A nanobody against a nucleotidyltransferase domain

The target, from a nucleotidyltransferase domain-containing protein of Candidatus Acidulodesulfobacterales: MKSLKTLNLKDNEVQAITELKKRILQLYPDAAIVLFGSKARGDFNKDSDIDLLILLDAAVNSKVESNIISNALSNVYLKYPDNVFNILIKNENEWNHYKGNPFLKENINKEGIYI

The starting nanobody: QVQLQESGGGLVQAGGSLRLSCAASGNIFNIVLMGWYRQAPGKERELVASIKRDDGTNYADSVKGRFTISRDNAKNTVYLQMNSLKPEDTAVYYCAAFTYGPPPGNPDIRFARIYWGQGTQVTVSS

Backbone model:
């Protein structure tokens, strides 16, 4: 994961993101994971959240959301409890055509880093 | 947006019991999972017990049969009943709430996030 190391993140942040990516891919092998927000821009402080967009081929319903929360996100906090994630979970086609919050969509398009 | 307040920790003799409480306040309707975690000095934080919105529970192997997680929805409070306590149960116990819901001012986007309590010390003397 060379792009994460170039972002001047702490070792435990890189490890936490790597673990979360691994667990999400075990559940949804075709998932794409995009880092955005202050960690992607490089303007973070020690209390900044790790903002991730999870893009899935599958439809995102309550079962998919619960699966990611219970069987991926919660497990990462066992090893990395000090890293706070803020996770947006979307179907990739719906995200590509998303027209709701233009600032969020534009910011992720501008600053997002596929990891 | 969610605040968690733990209570019920303390010093107890081996073989004794304690009941931990975690009261949730704030934007509680987005909570999808609550749980208890613990961390002993120099060790990784570990799951002790969790309870889902549908009352499904999960326990660490080390506490099965001794600990029980439960919920009082009227008080928005989760409990951990800890029986047959061992010195190995000594740790800071943290309540956690996992939310999935919209941030303020953005109702068509939902985020998954965790909130932690400040922790309560449980010390089991031999």
């Amino acid at each position: 994961m060379k792009s994460l190391k170039t972002l001047n993140l702490k070792d435990n942040e890189v490890q936490a993101i790597t673990e979360l990516k691994k667990r999400i891919l075990q559940l949804y092998p075709d998932a794409a994971i995009v880092l955005f927000g202050s960690k992607a821009r490089g303007d973070f402080n020690k209390d900044s959240d790790i903002d991730l967009l999870i893009l899935l081929d599958a439809a995102v319903n309550s079962k998919v959301e619960s699966n990611i929360i219970s069987n991926a996100l919660s497990n990462v906090y066992l090893k990395y409890p000090d890293n706070v994630f803020n996770i947006l979970i979307k179907n990739e086609n719906e995200w590509n055509h998303y027209k709701g919050n233009p600032f969020l969509k534009e910011n992720i398009n501008k600053e997002g880093i596929y990891i | 947006q969610v605040q968690l307040q733990e209570s019920g920790g303390g010093l107890v003799q081996a073989g004794g019991s304690l009941r931990l409480s975690c009261a949730a306040s704030g934007n509680i309707f987005n909570i999808v999972l609550m749980g208890w975690y613990r961390q002993a000095p120099g060790k990784e934080r570990e799951l002790v017990a969790s309870i889902k919105r549908d009352d499904g529970t999960n326990y660490a192997d080390s506490v099965k049969g001794r600990f029980t997680i439960s919920r009082d929805n009227a008080k928005n409070t989760v409990y951990l009943q800890m029986n047959s306590l061992k010195p190995e149960d000594t740790a800071v116990y943290y309540c956690a709430a996992f939310t999935y819901g919209p941030p303020p001012g953005n109702p068509d986007i939902r985020f998954a996030r965790i909130y932690w309590g400040q922790g309560t010390q449980v010390t089991v003397s031999s």

The site comprises a helical face of the target, bearing Glu65, Ile69, Leu73, Tyr77 and Leu78, and a neighbouring strand from Val84 to Lys90. The starting nanobody meets it mainly through CDR3, with help from the framework. Both chains are numbered sequentially, without an antibody numbering scheme. Every structure and outcome here is computed, and none rests on measurement.

In silico, the affinity of the CDR3 variant Arg110→Tyr declines relative to the starting design. The arginine only grazes the target's Glu65 and Ile87 to Ile89, and tyrosine keeps just a faint touch on Ile87. Elsewhere, binder Phe98 leaves target Leu73 and binder Trp116 leaves target Tyr77, which may account for the decline. Arginine stays.

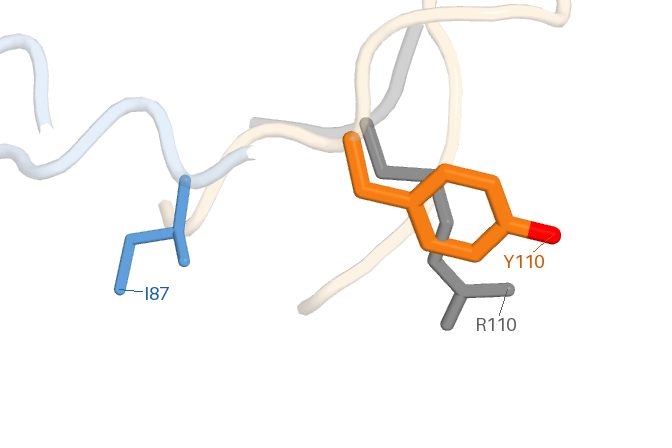
Arg110→Tyr near target Ile87, with the old binder laid onto the new pose, the old side chain gray, the new one orange and target residues blue. Here and below, any dashes link polar atoms that lie close in one sampled model; only those that persist from model to model count as bonds in the text.

The Ala112→Tyr variant, also in CDR3, looks like a step backward in the prediction. Alanine rests on the target's Ile69 and pairs its backbone with Ile87. Tyrosine keeps both, packs against Glu65 and Ile89, and hydrogen-bonds to Glu65. These gains do not explain the result, although the ring may crowd binder Tyr100, which uses the same patch. The substitution is dropped.

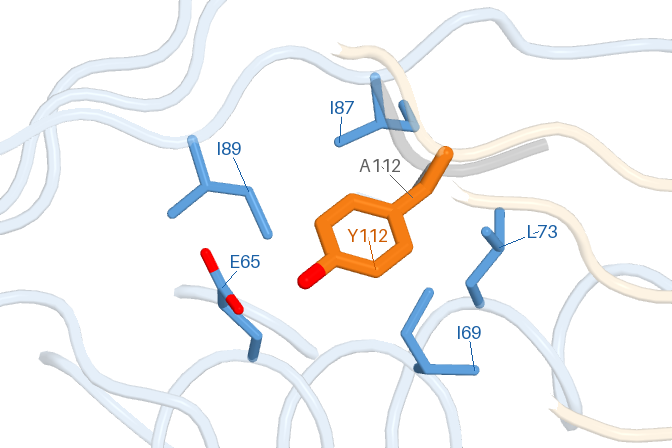
Ala112→Tyr among target Glu65, Ile69, Leu73, Ile87 and Ile89.

With Asp108→Glu in CDR3, the predicted outcome for binding is an improvement. Aspartate merely lies against the target's Tyr98. Glutamate, one methylene longer, also hydrogen-bonds to it and forms a salt bridge with target Lys90, so reach is probably what matters. The pose shifts as well: binder Leu33 and Leu47 settle on target Leu78, and binder Tyr37 trades packing on that residue for a hydrogen bond to its backbone. Glu108 is carried forward.

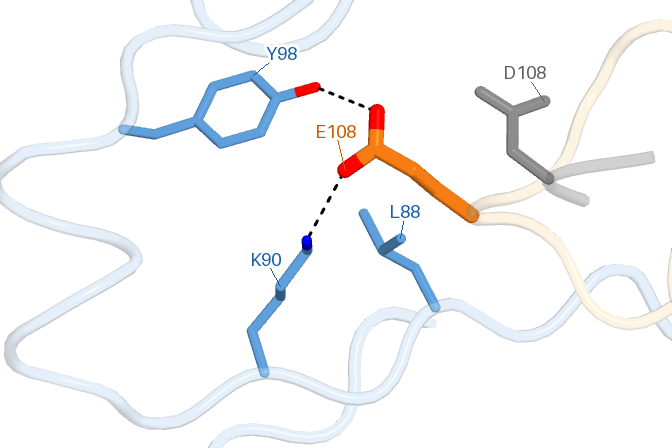
Asp108→Glu with target Leu88, Lys90 and Tyr98, the old binder laid onto the new pose.

The model suggests that Phe98→Leu greatly enhances recognition of the target. Either side chain at this CDR3 position packs on the target's Tyr77. Elsewhere, binder Lys52 gains contact with target Ser70, while binder Ser50 loses contact with target Leu78. So modest an exchange hardly explains the size of the gain; perhaps the smaller, more pliable leucine seats more easily against the helix. The best design so far now carries Leu98 and Glu108.

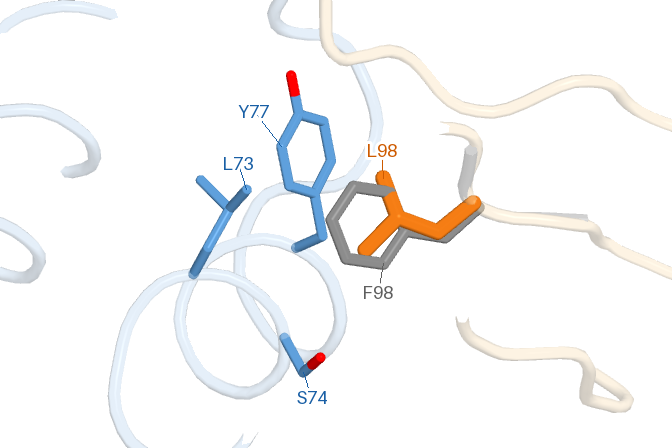
Phe98→Leu beside target Leu73, Ser74 and Tyr77.

Checked in silico on this new background, Arg110→Tyr looks like a large downgrade. By now the arginine forms a salt bridge with the target's Glu65, packs on Ile87 and pairs with its backbone. Tyrosine only brushes Ile87 and Leu88. The pose shifts, binder Leu33 leaves target Leu78, and binder Tyr37 loses its hydrogen bonds to the backbone of target Tyr77 and Leu78. The same substitution probably costs more here because the arginine has more to do, and it is again rejected.

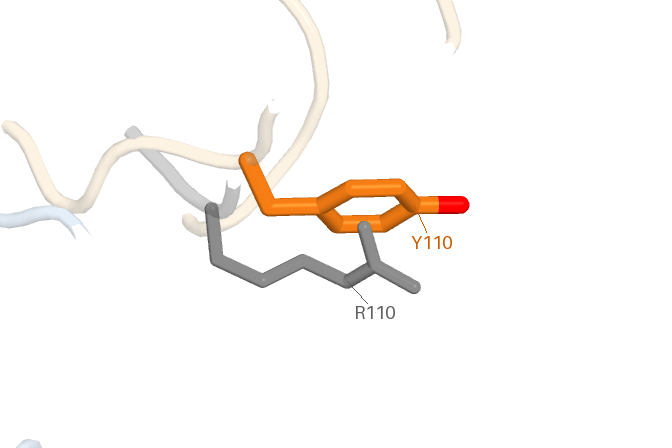
Arg110→Tyr with the old binder laid onto the new pose and no target residue close enough to draw.

Relative to the best design so far, Asp54→Asn gives a predicted equivalent binder. Acid and amide alike barely reach the target's Ser70, so charge seems to matter little at this edge of CDR2. Aspartate remains.

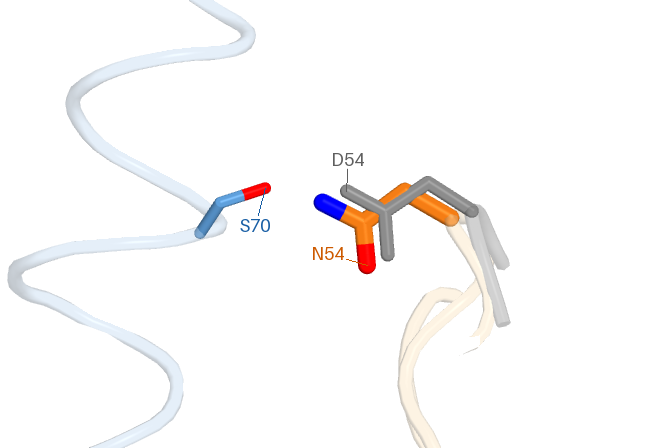
Asp54→Asn near target Ser70.

The computed affinity of the Leu33→Val variant falls far below that of the best design so far. This CDR1 leucine packs on the target's Ser74 and Leu78, whereas valine makes no steady contact, presumably because it is too short. Other binder residues move onto those spots, but binder Tyr37 loses its hydrogen bond to the backbone of target Tyr77, and CDR3 loses packing on target Ile87 and Leu88. Leucine is kept.

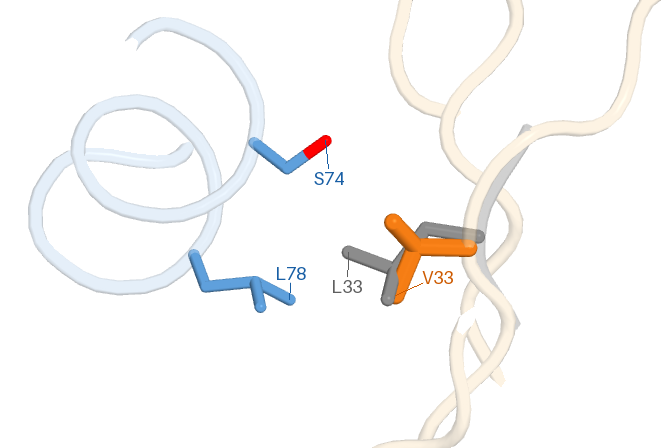
Leu33→Val opposite target Ser74 and Leu78.

In the model, Arg110→Thr looks like a long step backward. The short, neutral threonine only skims the target's Ile87 and Leu88, giving up the salt bridge to Glu65 and the backbone pairing. The pose shifts, with the same losses at binder Leu33 and Tyr37 that tyrosine causes. Since a small residue fares as badly as a large one, bulk alone is an unlikely cause. Arginine is retained.

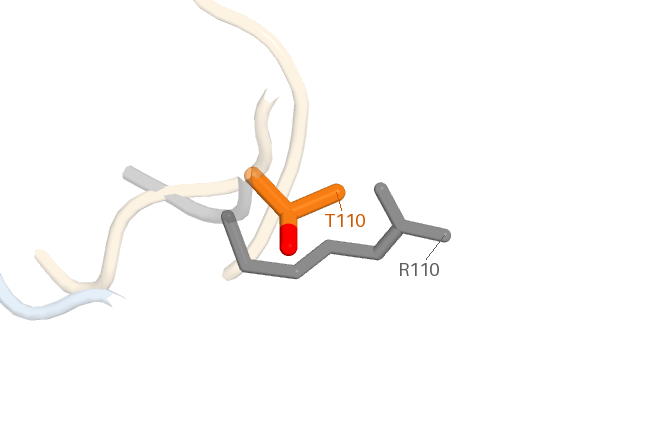
Arg110→Thr with the old binder laid onto the new pose and no target residue within drawing range.

For Lys52→Arg in CDR2, the expected outcome for binding is essentially no change. Both residues lie against the target's Ser70, but only lysine hydrogen-bonds to its backbone. Binder Arg110 gains packing on target Glu65, which may offset that loss. The substitution is not adopted.

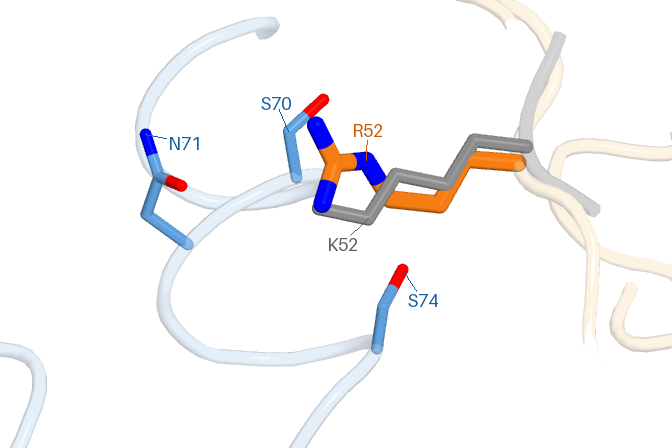
Lys52→Arg beside target Ser70, Asn71 and Ser74.

The calculation suggests that Tyr100→Arg severely hinders recognition. This CDR3 tyrosine packs on the target's Glu65, Ile69 and Leu73 and hydrogen-bonds to Glu65. The variant has no reliable pose, so its contacts cannot be interpreted. Arginine could in principle pair with the glutamate, but is probably a poor replacement for a ring on this largely nonpolar patch. Tyrosine stays.

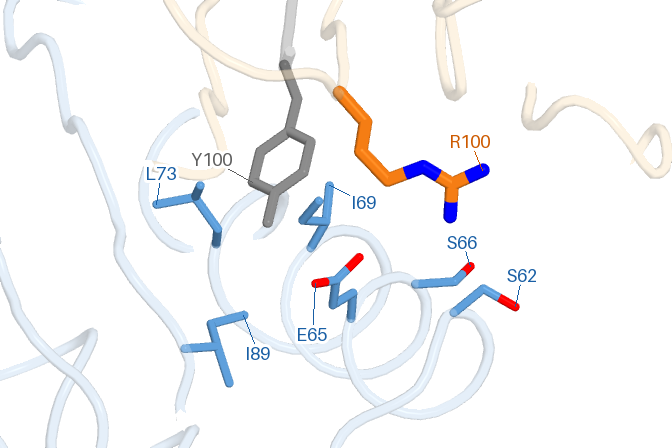
Tyr100→Arg with target Ser62, Glu65, Ser66, Ile69, Leu73 and Ile89.

Examined in silico, Arg110→Gln looks like a major downgrade. Glutamine is fairly long and polar, yet it too loses the target's Glu65 and barely meets Ile87 and Leu88. The pose shifts, and binder Leu33 and Tyr37 let go as before. All three replacements are neutral, which suggests that a positive charge on a long side chain holds this arrangement together. Arg110 remains.

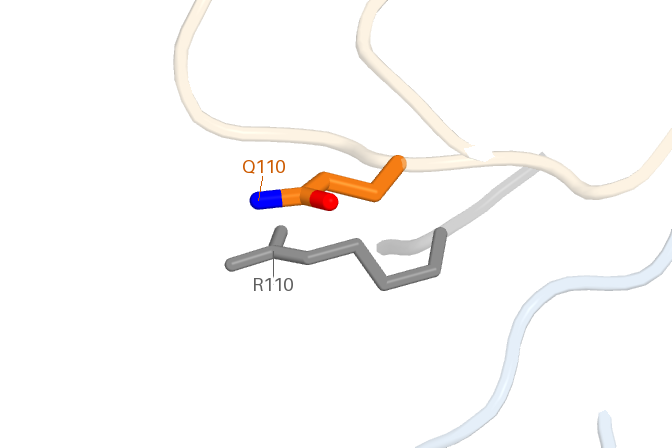
Arg110→Gln with the old binder laid onto the new pose and no target residue near enough to show.

Compared with the best design so far, Tyr100→Met makes a far poorer predicted binder. Methionine preserves the packing on the target's Ile69 and Leu73 but loses Glu65 altogether, and other CDR3 residues slip off target Tyr77, Ile87 and Leu88. Taken with the arginine variant, this suggests that the position needs both nonpolar surface and a well-placed hydrogen-bond donor. Tyrosine, which supplies both, is kept.

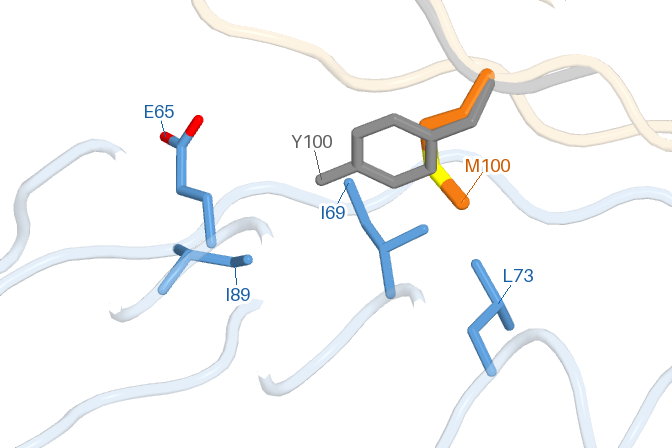
Tyr100→Met among target Glu65, Ile69, Leu73 and Ile89.

The modelled affinity of the Ile114→Met variant improves over the best design so far. Both side chains at this CDR3 position pack on the target's Tyr77 and Pro81, so the contacts alone do not explain the gain. Unbranched, flexible methionine may fit the two rings more closely. Met114 joins Leu98 and Glu108.

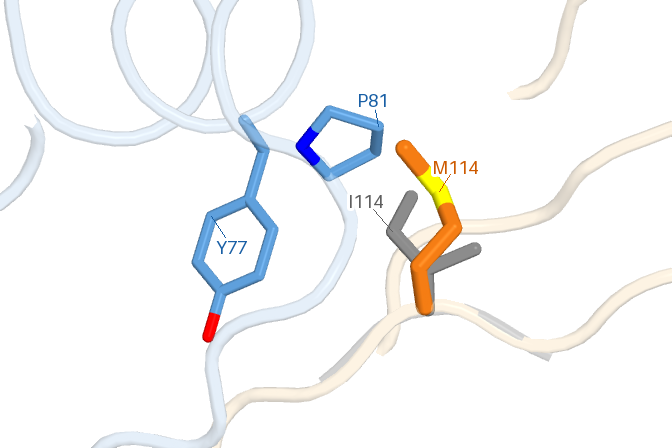
Ile114→Met against target Tyr77 and Pro81.

The Pro103→Leu variant looks about even in the prediction. This CDR3 proline has no lasting contact, and leucine only grazes the target's Asn86. Binder Tyr37 loses its hydrogen bond to the backbone of target Tyr77, and binder Arg113 its packing on target Val84, at no evident cost. Proline is left in place.

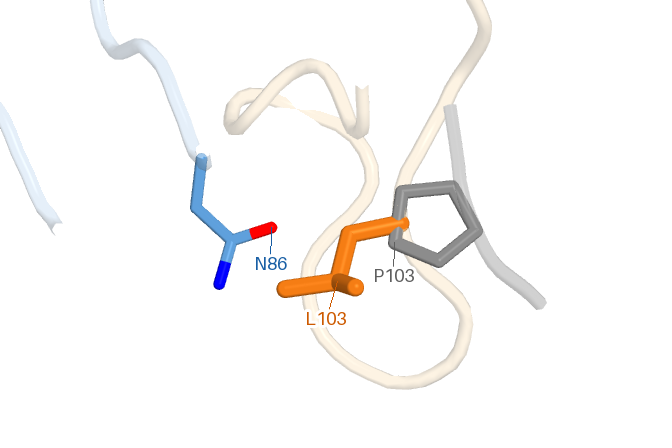
Pro103→Leu near target Asn86.

When Lys52→Arg is made alongside Met114, the predicted outcome is again little change. Arginine keeps the packing on the target's Ser70 and loses the hydrogen bond to its backbone, while binder Asp54 gains a hydrogen bond to that serine and binder Asn58 meets target Leu78. The exchange appears even, and lysine stays.

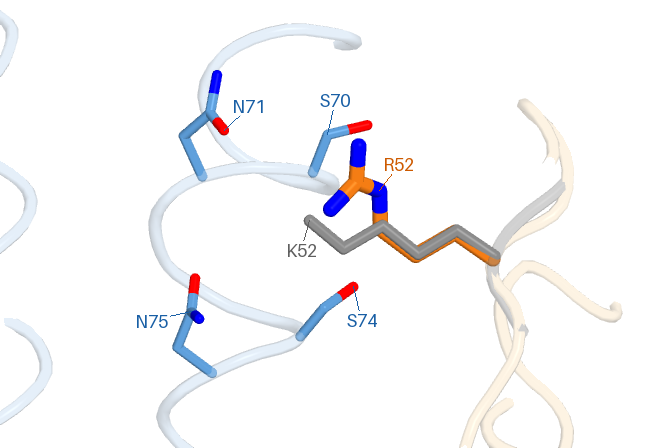
Lys52→Arg with target Ser70, Asn71, Ser74 and Asn75.

The model suggests that Asn106→Gln does not appreciably affect recognition. Neither amide at this CDR3 position holds a steady contact, so extra length has little to offer, although binder Leu33 gains packing on target Ser74. The substitution is not kept.

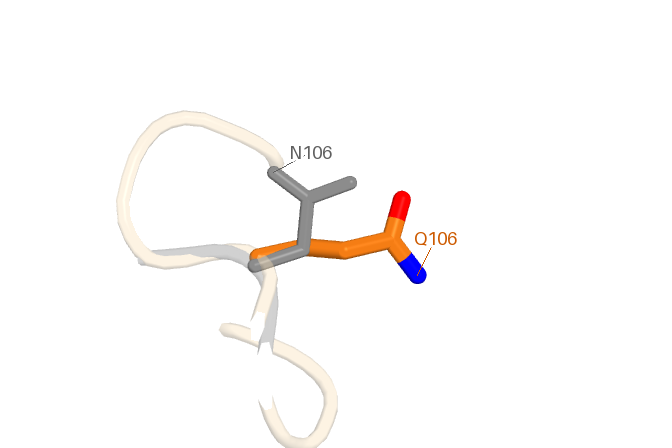
Asn106→Gln, with no target residue close enough to draw.

The best design overall is Phe98→Leu/Asp108→Glu/Ile114→Met, which has a confidently modelled interface and is predicted to bind far better than the start.

Its sequence: QVQLQESGGGLVQAGGSLRLSCAASGNIFNIVLMGWYRQAPGKERELVASIKRDDGTNYADSVKGRFTISRDNAKNTVYLQMNSLKPEDTAVYYCAALTYGPPPGNPEIRFARMYWGQGTQVTVSS

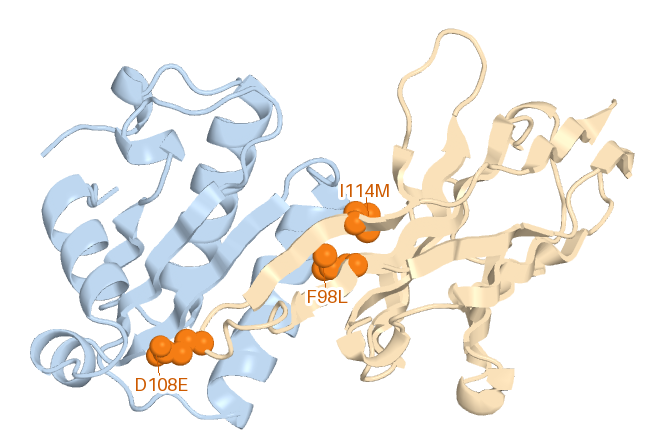
The whole final complex, with the target pale blue, the binder pale orange and the side chains that differ from the start as orange spheres.

The predictions favor a binder that covers the target's helical face while pairing its CDR3 backbone with the adjacent strand, through binder Arg110 to target Ile87 and binder Ala112 to target Phe85. Charges do best when they can reach their partners: binder Glu108 for target Lys90 and Tyr98, and binder Arg110 for target Glu65. Binder Tyr100 suits the mixed patch of target Glu65, Ile69 and Leu73. Around target Tyr77, Leu78 and Pro81, the preference is for flexible nonpolar side chains of sufficient length, as in binder Leu33, Leu98 and Met114, with binder Tyr37 bonding to the helix backbone.

The predictions disfavor a neutral residue at binder position 110, loss of the tyrosine at 100, a shorter side chain at 33 and, at least in the starting pose, a bulky ring at 112. Binder positions 52, 54, 103 and 106 tolerate the substitutions tried, with no expected gain.